# Reading a Greasy Helix Ringed by Charge: An Antibody Fv Against a NADAR Family Protein

The target is a NADAR family protein from *Tsukamurella spumae*, and the site poses a mixed chemical problem. A helix offers a nonpolar stripe, but acidic and basic side chains sit close beside it, and a strand and a proline-bearing loop flank it. A binder has to bury grease and answer charge within a small area. Every structure and outcome below was computed by a structure prediction model; none was measured in an assay.

Target sequence: MRVIDSFRGEHFFLSNFYPVGIRFRGNIFPSAEHAFMSAKTADERRIEAIRTAATPADAQRIGRSVPLVPDWDRIRFDVMAEVITAKFD

Starting Fv, VH and VL: VH: QVQLQESGAEVMKPGASVKISCKATGYSINRYGMEWMKQRPGGGLEYIGEIYPLLDVVYYNEKFKGKATFTADTSSNTAYMQLSSLTSEDSAVYYCARRYYADYYWGQGTTLTVSS VL: DIELTQSPATLSVTPGDSVSLSCRASQSISSSLHWYQQKSHEPPRLLIKYANQLQSGIPSRFSGSGSGTDFTLSINSVETEDFGMYFCGQGSSMPITFGGGTKLEIK

Modelled complex:
Amino acid sequence: MRVIDSFRGEHFFLSNFYPVGIRFRGNIFPSAEHAFMSAKTADERRIEAIRTAATPADAQRIGRSVPLVPDWDRIRFDVMAEVITAKFD
Amino acid sequence: QVQLQESGAEVMKPGASVKISCKATGYSINRYGMEWMKQRPGGGLEYIGEIYPLLDVVYYNEKFKGKATFTADTSSNTAYMQLSSLTSEDSAVYYCARRYYADYYWGQGTTLTVSS
Amino acid sequence: DIELTQSPATLSVTPGDSVSLSCRASQSISSSLHWYQQKSHEPPRLLIKYANQLQSGIPSRFSGSGSGTDFTLSINSVETEDFGMYFCGQGSSMPITFGGGTKLEIK
């Protein structure tokens, strides 16, 4: 079991960059990273920009600047568990 | 229906260790994080940390690093918290809880009394 | 860590009175402030989420207001089942933190 000391960190789930279509919350995303970053915001324009980003790194870059949903820091591992569940279902 | 059932009340001596269990029914602990909280008599809640079995990660509040250890057994659908090197400061009610939006499904609480 | 300071510590009222409970955060938490009620020997119950959103099943005599650092829980015409402890909690920054509580008791 990995102990984390921050809910923020670079590349803590590298498998998120793997190119695979993920159905998540009614959209299809090109990778787990795209799906995860889209959940950071409720702004539909920013979600679409993330969904259509050419690479997971581009999705991540866009995701760093989005207006965050409330309690993001608290819920982000719940979101990660949801994305990973969707990746393997 | 989601339910969390904690182990029963404990009376312990200083320096001992205790392991509190939290058995979940109505969902798999593998799909959701489990939080642990401390509440001293007449006081507010203190967040101890959380475990995410699916992600293979734990997070500890800095105040409780070295004091609390989280584990989970997904085959029995049970989460555990061990408290080590007990002192009277550890006397409290301990809750396991699963987050549901801004709300929680709570265990019934486990009262721990540490006395010589 | 974000500290939440609740005041008053105790509020003694007669059923039918209207009351306000205060929660002040040590730094801005925007609207990430939640209010809970706790009865003796029970876990907390969510009343208000995100500063002002009434939780399903909670009576409309409860309301919340505020943003940033100053938040208020209001109870219009206190009923006998409302006596107990009230806590605020924040989810804006980890670790999540709670206030020390306000005890609402019968005068």
């Amino acid at each position: 079991m990995r102990v984390i000391d921050s809910f923020r960190g670079e590349h803590f789930f590298l498998s998120n960059f793997y190119p695979v279509g993920i159905r998540f919350r009614g959209n299809i995303f090109p990778s787990a990273e795209h799906a995860f970053m889209s959940a950071k915001t409720a702004d539909e324009r920013r979600i679409e920009a993330i969904r259509t980003a050419a690479t997971p790194a581009d999705a991540q870059r866009i995701g760093r600047s989005v207006p965050l949903v409330p309690d993001w820091d608290r819920i982000r591992f719940d979101v990660m568990a949801e994305v990973i569940t969707a990746k393997f279902d | 229906q989601v339910q969390l059932q904690e182990s029963g009340a404990e009376v312990m001596k200083p320096g001992a260790s205790v392991k509190i269990s939290c058995k979940a029914t109505g969902y798999s602990i593998n799909r959701y994080g489990m939080e642990w909280m401390k509440q001293r008599p007449g006081g507010g809640l203190e967040y101890i940390g959380e475990i995410y079995p699916l992600l293979d990660v734990v997070y500890y509040n800095e105040k409780f690093k070295g004091k609390a250890t989280f584990t989970a057994d997904t085959s029995s659908n049970t989460a555990y918290m061990q408290l080590s090197s007990l002192t009277s400061e550890d006397s409290a009610v301990y809750y396991c809880a699963r987050r549901y939006y801004a709300d929680y499904y709570w265990g019934q609480g486990t009262t721990l009394t540490v006395s010589s | 860590d974000i500290e939440l300071t609740q005041s008053p510590a105790t509020l003694s009222v007669t059923p039918g009175d209207s009351v306000s409970l205060s929660c002040r955060a040590s730094q801005s938490i925007s609207s990430s402030l939640h209010w809970y009620q706790q009865k003796s020997h029970e876990p907390p119950r969510l009343l208000i989420k995100y500063a002002n959103q009434l939780q399903s099943g909670i009576p409309s005599r409860f309301s919340g207001s505020g943003s940033g650092t100053d938040f208020t829980l209001s109870i219009n015409s206190v009923e006998t089942e409302d006596f107990g402890m009230y806590f605020c909690g924040q989810g804006s920054s980890m670790p999540i933190t709670f206030g020390g509580g306000t005890k609402l008791e019968i005068k």

Residues are counted sequentially along each chain, not by an antibody numbering scheme. On the target, F77, M80, A81 and I84 form the nonpolar stripe, with D73, R74 and D78 as its charged neighbors. M1 to I4 form the strand side, and P70 and D71 lie in the loop. In the starting model, CDR-H2 covered the stripe and the strand, CDR-H3 met R74 and D78, and VL covered the loop. Each round changed two binder residues in the best design so far, and a pair was carried forward only if it was predicted to do better.

## Round 1: VH G33I and VH V58T

Predicted affinity fell sharply against the starting design, which stayed the best design so far. G33, in CDR-H1, had only brushed the target's D78. V58, in CDR-H2, lay against M1 and V3, while its backbone paired with R2 and I4. The model found no trustworthy placement for the variant. Threonine is more polar than valine, which probably suits those nonpolar neighbors less well, though the bulkier I33 may share the blame.

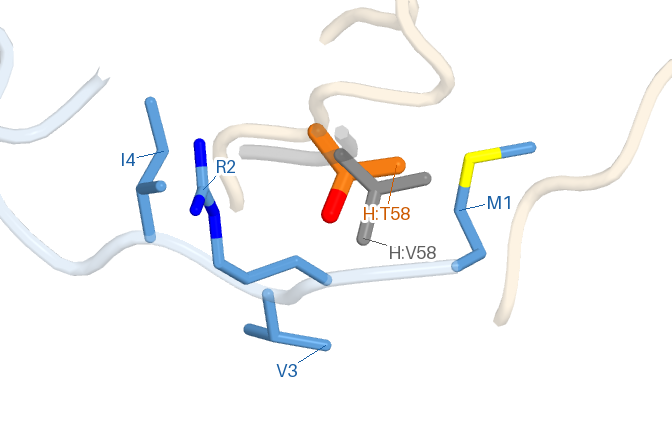
Close-up of VH V58T laid onto the earlier design's pose, with the old side chain gray, the new one orange and target residues M1, R2, V3 and I4 blue. Dashes in these pictures mark polar contacts in a single prediction; some don't hold up in repeat predictions, and the text doesn't count them.

## Round 2: VH L55Y and VL Y50S

This pair underperformed the starting design in silico by a wide margin and was dropped. L55, in CDR-H2, was buried among the target's F13, F77, M80 and A81; Y50, in CDR-L2, covered P70. With both replaced, the binding pose could not be modelled with confidence. A likely reason is that tyrosine is too large and polar for leucine's place, while serine is too small to cover the proline.

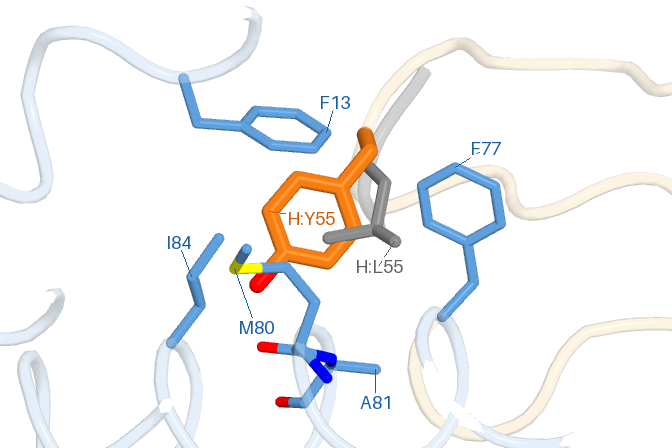
Close-up of VH L55Y laid onto the earlier design's pose, with target residues F13, F77, M80, A81 and I84.

## Round 3: VL S92K and VL M94E

The two CDR-L3 replacements were predicted to destabilize the complex strongly, so the starting design remained in place. S92 had made only slight contact with the target's D71 and D73. M94 did more: it touched F7, D73 and R74, and its backbone hydrogen-bonded to D73. No reliable pose emerged for the variant. Glutamate probably fits poorly here, since it puts a negative charge near D73 and gives up methionine's nonpolar surface.

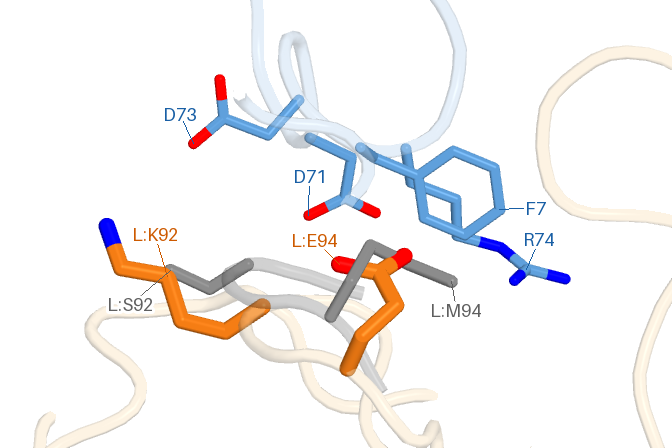
Close-up of VL M94E and VL S92K, with target residues F7, D71, D73 and R74.

## Round 4: VH V57T and VH Y104M

Again the predicted affinity was far lower than the starting design's, and neither replacement was kept. V57, in CDR-H2, rested on the target's I4. Y104, in CDR-H3, lay along R74 and hydrogen-bonded to it. The model lost confidence in where the variant sat. Threonine's added polarity beside I4 may have contributed, but the pair cannot be separated.

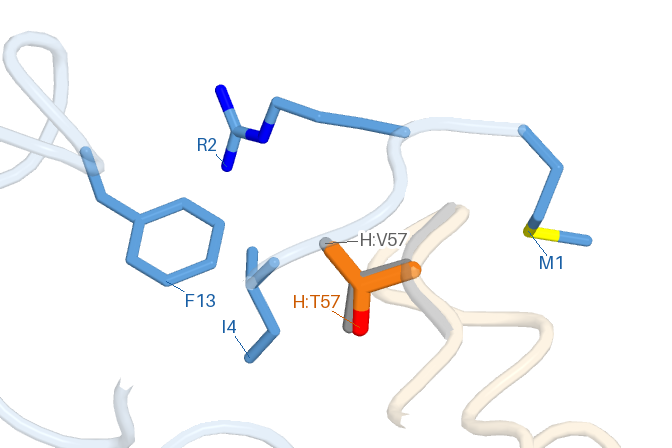
Close-up of VH V57T laid onto the earlier design's pose, with target residues M1, R2, I4 and F13.

## Round 5: VH L54G and VL G91S

In silico, this variant fell far behind the starting design, which was retained. L54, in CDR-H2, covered the target's A81 and I84, while G91, in CDR-L3, grazed D71 and R74. The variant's contacts could not be assigned with any certainty. Glycine has no side chain to cover the helix, which plausibly explains at least part of the drop.

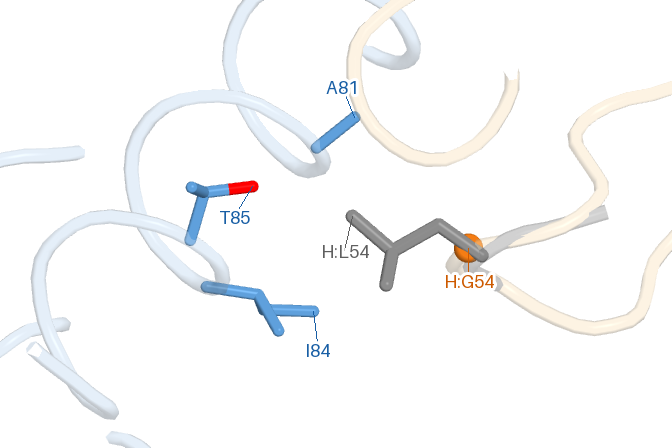
Close-up of VH L54G, with target residues A81, I84 and T85.

## Round 6: VH Y59D and VH Y101D

Predicted affinity rose, and this pair became the best design so far. Y59, in CDR-H2, had leaned on the target's I4 and F7; D59 only skimmed F77. Y101, in CDR-H3, had no steady contact, whereas D101 came near R74. The pose shifted as well: Y52 of VH gained A81, while Y104 lost its hydrogen bond to R74. An acidic residue near basic R74 is a reasonable fit, but the contacts do not show which replacement helped.

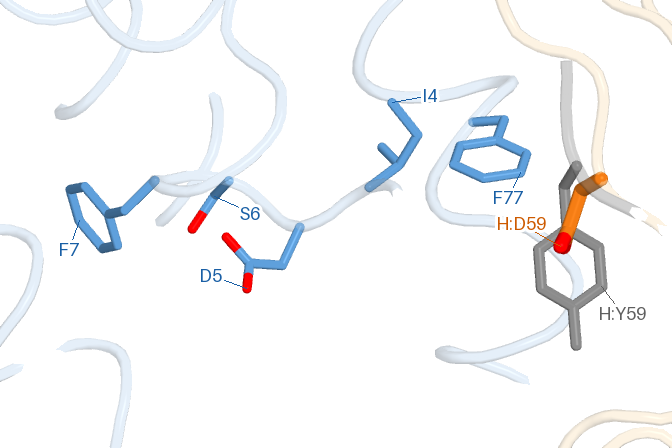
Close-up of VH Y59D, with target residues I4, D5, S6, F7 and F77.

## Round 7: VH R31A and VH D56H

Measured against the round 6 design, the computed outcome was much worse, and that design stood. R31, in CDR-H1, hydrogen-bonded to the target's T85; D56, in CDR-H2, had no steady contact in this pose. The variant could not be docked convincingly by the model. Alanine's side chain cannot form a hydrogen bond, so losing the T85 contact is one plausible cause.

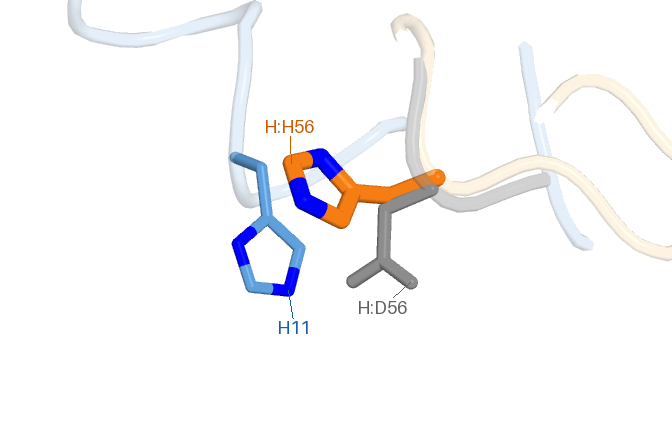
Close-up of VH D56H laid onto the earlier design's pose, with target residue H11.

## Round 8: VH L55I and VL Y50K

These replacements were predicted to weaken binding greatly, leaving the best design so far unchanged. L55 still sat against the target's F77, M80 and A81, and Y50 against P70 and D71. No dependable pose came back. Isoleucine is as nonpolar as leucine, so polarity cannot explain a problem there. Lysine does lack the aromatic ring that covered P70, a possible reason for the fall.

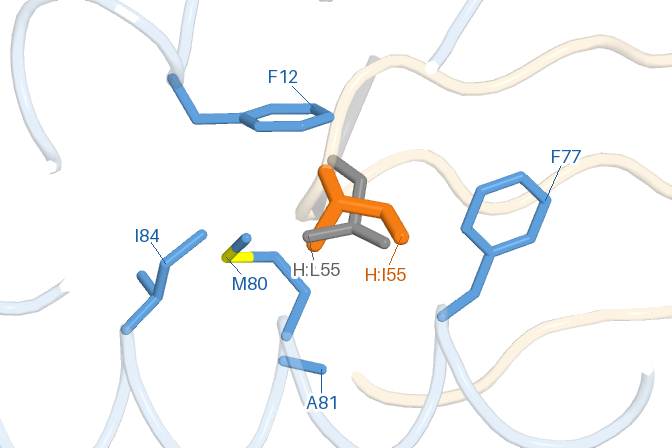
Close-up of VH L55I laid onto the earlier design's pose, with target residues F12, F77, M80, A81 and I84.

## Round 9: VH R99N and VL G91F

Modelled affinity dropped steeply, and the pair was set aside. R99, in CDR-H3, formed a salt bridge with the target's D78 and a hydrogen bond to the backbone of R74. G91 merely grazed D71, D73 and R74. The variant's placement was too uncertain to read. Asparagine is uncharged and cannot keep the salt bridge, which probably mattered, though bulky F91 may also have intruded.

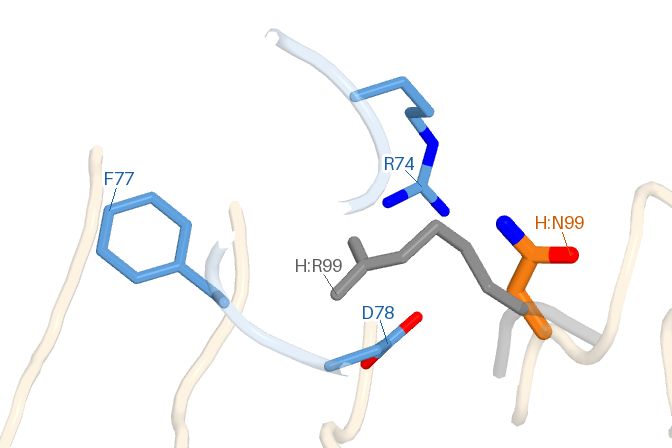
Close-up of VH R99N, with target residues R74, F77 and D78.

## Round 10: VH L54V and VL S32D

The complex was predicted to be less stable than the best design so far, though this was no collapse, and the pair was not kept. V54 still touched the target's A81. S32, in CDR-L1, had hydrogen-bonded to D71; D32 kept a bond to that residue's backbone but brought a second negative charge beside it. That repulsion is a likely cost, even though the shifted pose gave L55 of VH a new contact with I84.

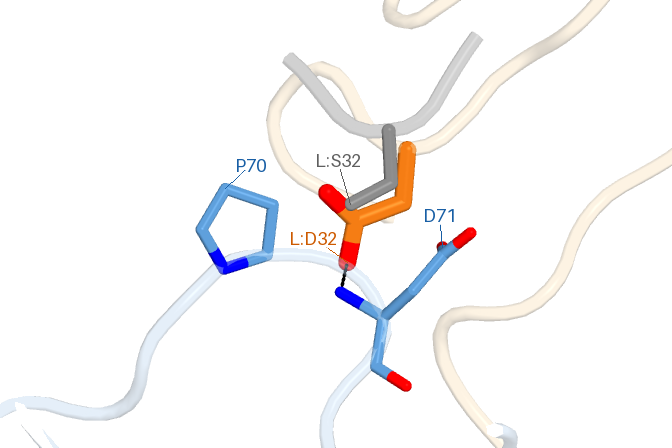
Close-up of VL S32D, with target residues P70 and D71.

## Round 11: VL S32Q and VL G91P

This variant scarcely competed in silico: its predicted affinity was far lower, and the earlier design held. S32 had bonded to the target's D71, and G91 lay close to D71, D73 and R74. Neither new contact could be modelled reliably. Glutamine is larger than serine and may crowd the loop, but rigid P91 could equally be responsible.

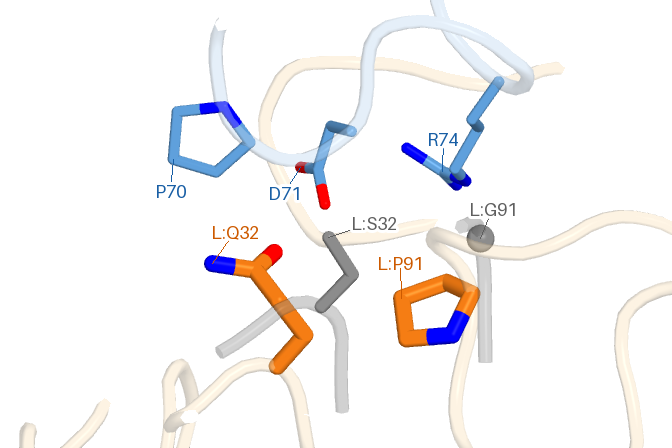
Close-up of VL S32Q and VL G91P, with target residues P70, D71 and R74.

## Round 12: VH R99K and VL S92K

The pair outperformed the round 6 design in silico and became the best design so far. K99 kept both of R99's interactions, the salt bridge with the target's D78 and the hydrogen bond to the backbone of R74. K92 still made only light contact with D71 and D73. Conserving the positive charge explains why the change at 99 was tolerated; the contacts do not settle where the gain arose.

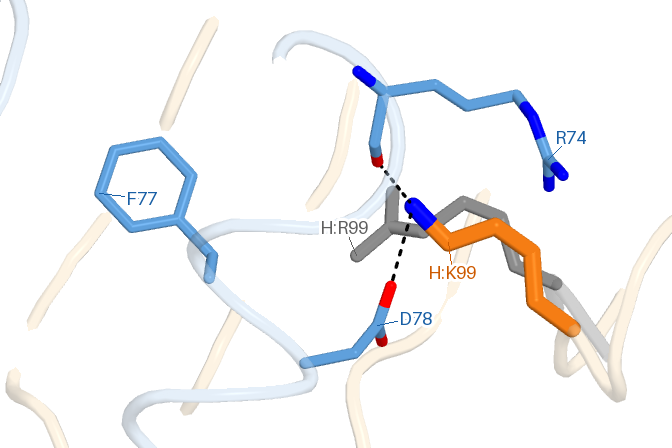
Close-up of VH R99K, with target residues R74, F77 and D78.

## Round 13: VH R31S and VH A102D

Predicted affinity was much lower than for the round 12 design, which was kept. R31 had lightly touched the target's A81 and T85; S31 reached only A81. A102, in CDR-H3, skimmed R74, as did D102. Elsewhere, the D101 backbone and Y50 of VL lost hydrogen bonds to R74. Those losses may have contributed, but such modest changes do not fully explain so large a fall.

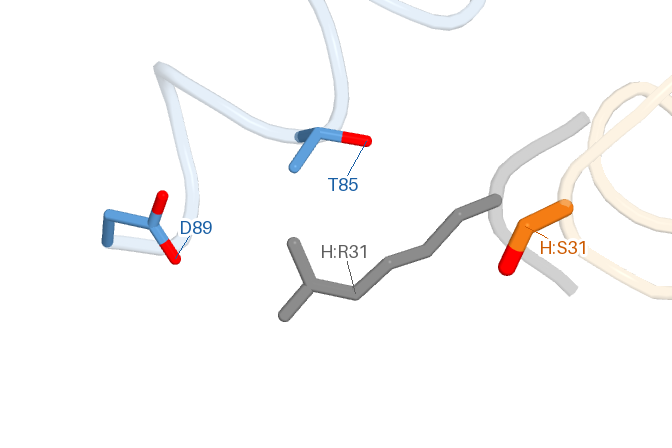
Close-up of VH R31S, with target residues T85 and D89.

## Round 14: VH V57I and VL S31D

In silico the variant underperformed the best design so far, by a plain rather than a drastic margin, and was not adopted. I57 kept V57's contacts with the target's I4 and F77. S31, in CDR-L1, had touched nothing steadily, and D31 only grazed P70. The contacts offer no clear reason for the loss.

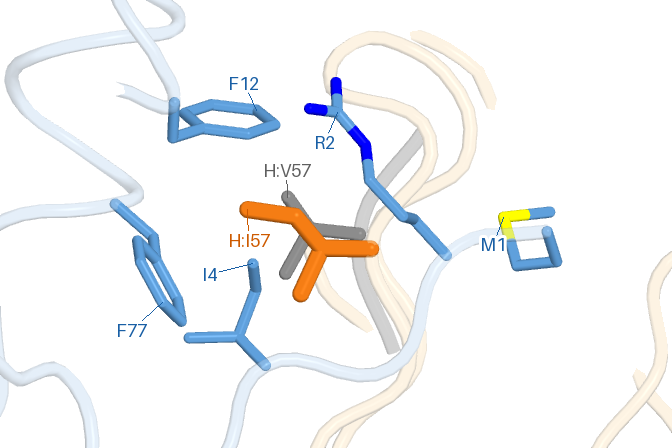
Close-up of VH V57I, with target residues M1, R2, I4, F12 and F77.

## Round 15: VH D59P and VL S93G

The replacements were predicted to stabilize the complex, and they were carried forward. D59 had only brushed the target's F77, while P59 settled against it. S93, in CDR-L3, gave up a faint contact with D73 on becoming glycine, and the neighboring M94 backbone lost its hydrogen bond to D73. A nonpolar proline suits F77 better than a charged aspartate, a plausible source of the gain, though G93 cannot be excluded.

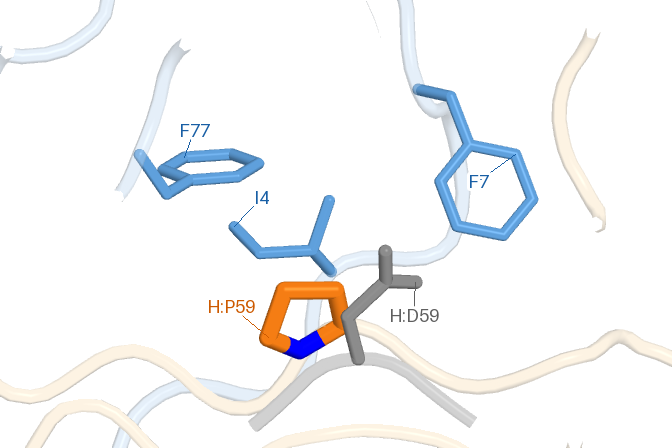
Close-up of VH D59P, with target residues I4, F7 and F77.

## The overall best design

The round 15 design finished as the overall best, with predicted affinity far above the starting design's. It combines Y59P, R99K and Y101D in VH with S92K and S93G in VL.

Final Fv, VH and VL: VH: QVQLQESGAEVMKPGASVKISCKATGYSINRYGMEWMKQRPGGGLEYIGEIYPLLDVVPYNEKFKGKATFTADTSSNTAYMQLSSLTSEDSAVYYCARKYDADYYWGQGTTLTVSS VL: DIELTQSPATLSVTPGDSVSLSCRASQSISSSLHWYQQKSHEPPRLLIKYANQLQSGIPSRFSGSGSGTDFTLSINSVETEDFGMYFCGQGKGMPITFGGGTKLEIK

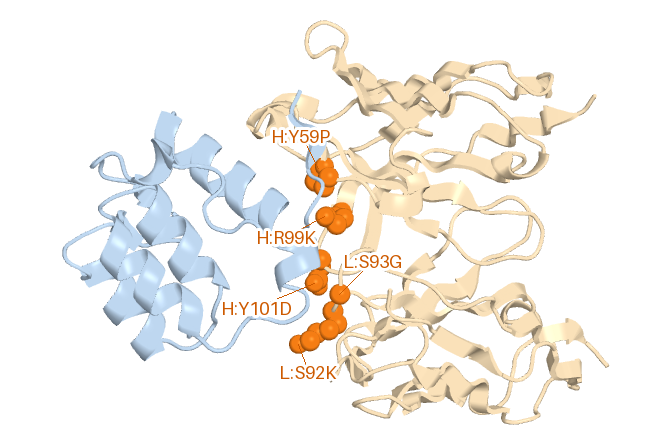
The whole final complex, with the target pale blue, the binder pale orange and the side chains that differ from the start shown as orange spheres.

## What this target wants from a binder

The predictions favor a nonpolar CDR-H2 over the helix and strand. Leucine at VH 54 and 55 covers F77, M80, A81 and I84, and every substitute tried there came in a pair that did worse. Valine at 57 and 58 suits the strand side. Position 59 was more forgiving: aspartate and then proline each arrived with a gain, and proline added contact with F77.

Charge needs matching. A positive side chain at VH 99 answers D78: lysine kept the salt bridge, while the pair containing asparagine failed. D101 sits well near R74. Arginine at VH 31 also looks worth keeping, since in the final model it pairs with D89.

On VL, the predictions favor a small polar serine at 32 beside D71, an aromatic tyrosine at 50 over P70, and methionine at 94. Glycine at 91 is best left alone, as serine, phenylalanine and proline there all came in failing pairs. Lysine at 92 appeared in both a failing and a successful pair, so its own effect is open.

The main things to avoid are added negative charge near D71 and D73, and polar or undersized replacements along the nonpolar stripe. Because residues changed in pairs, these are leanings, not proofs.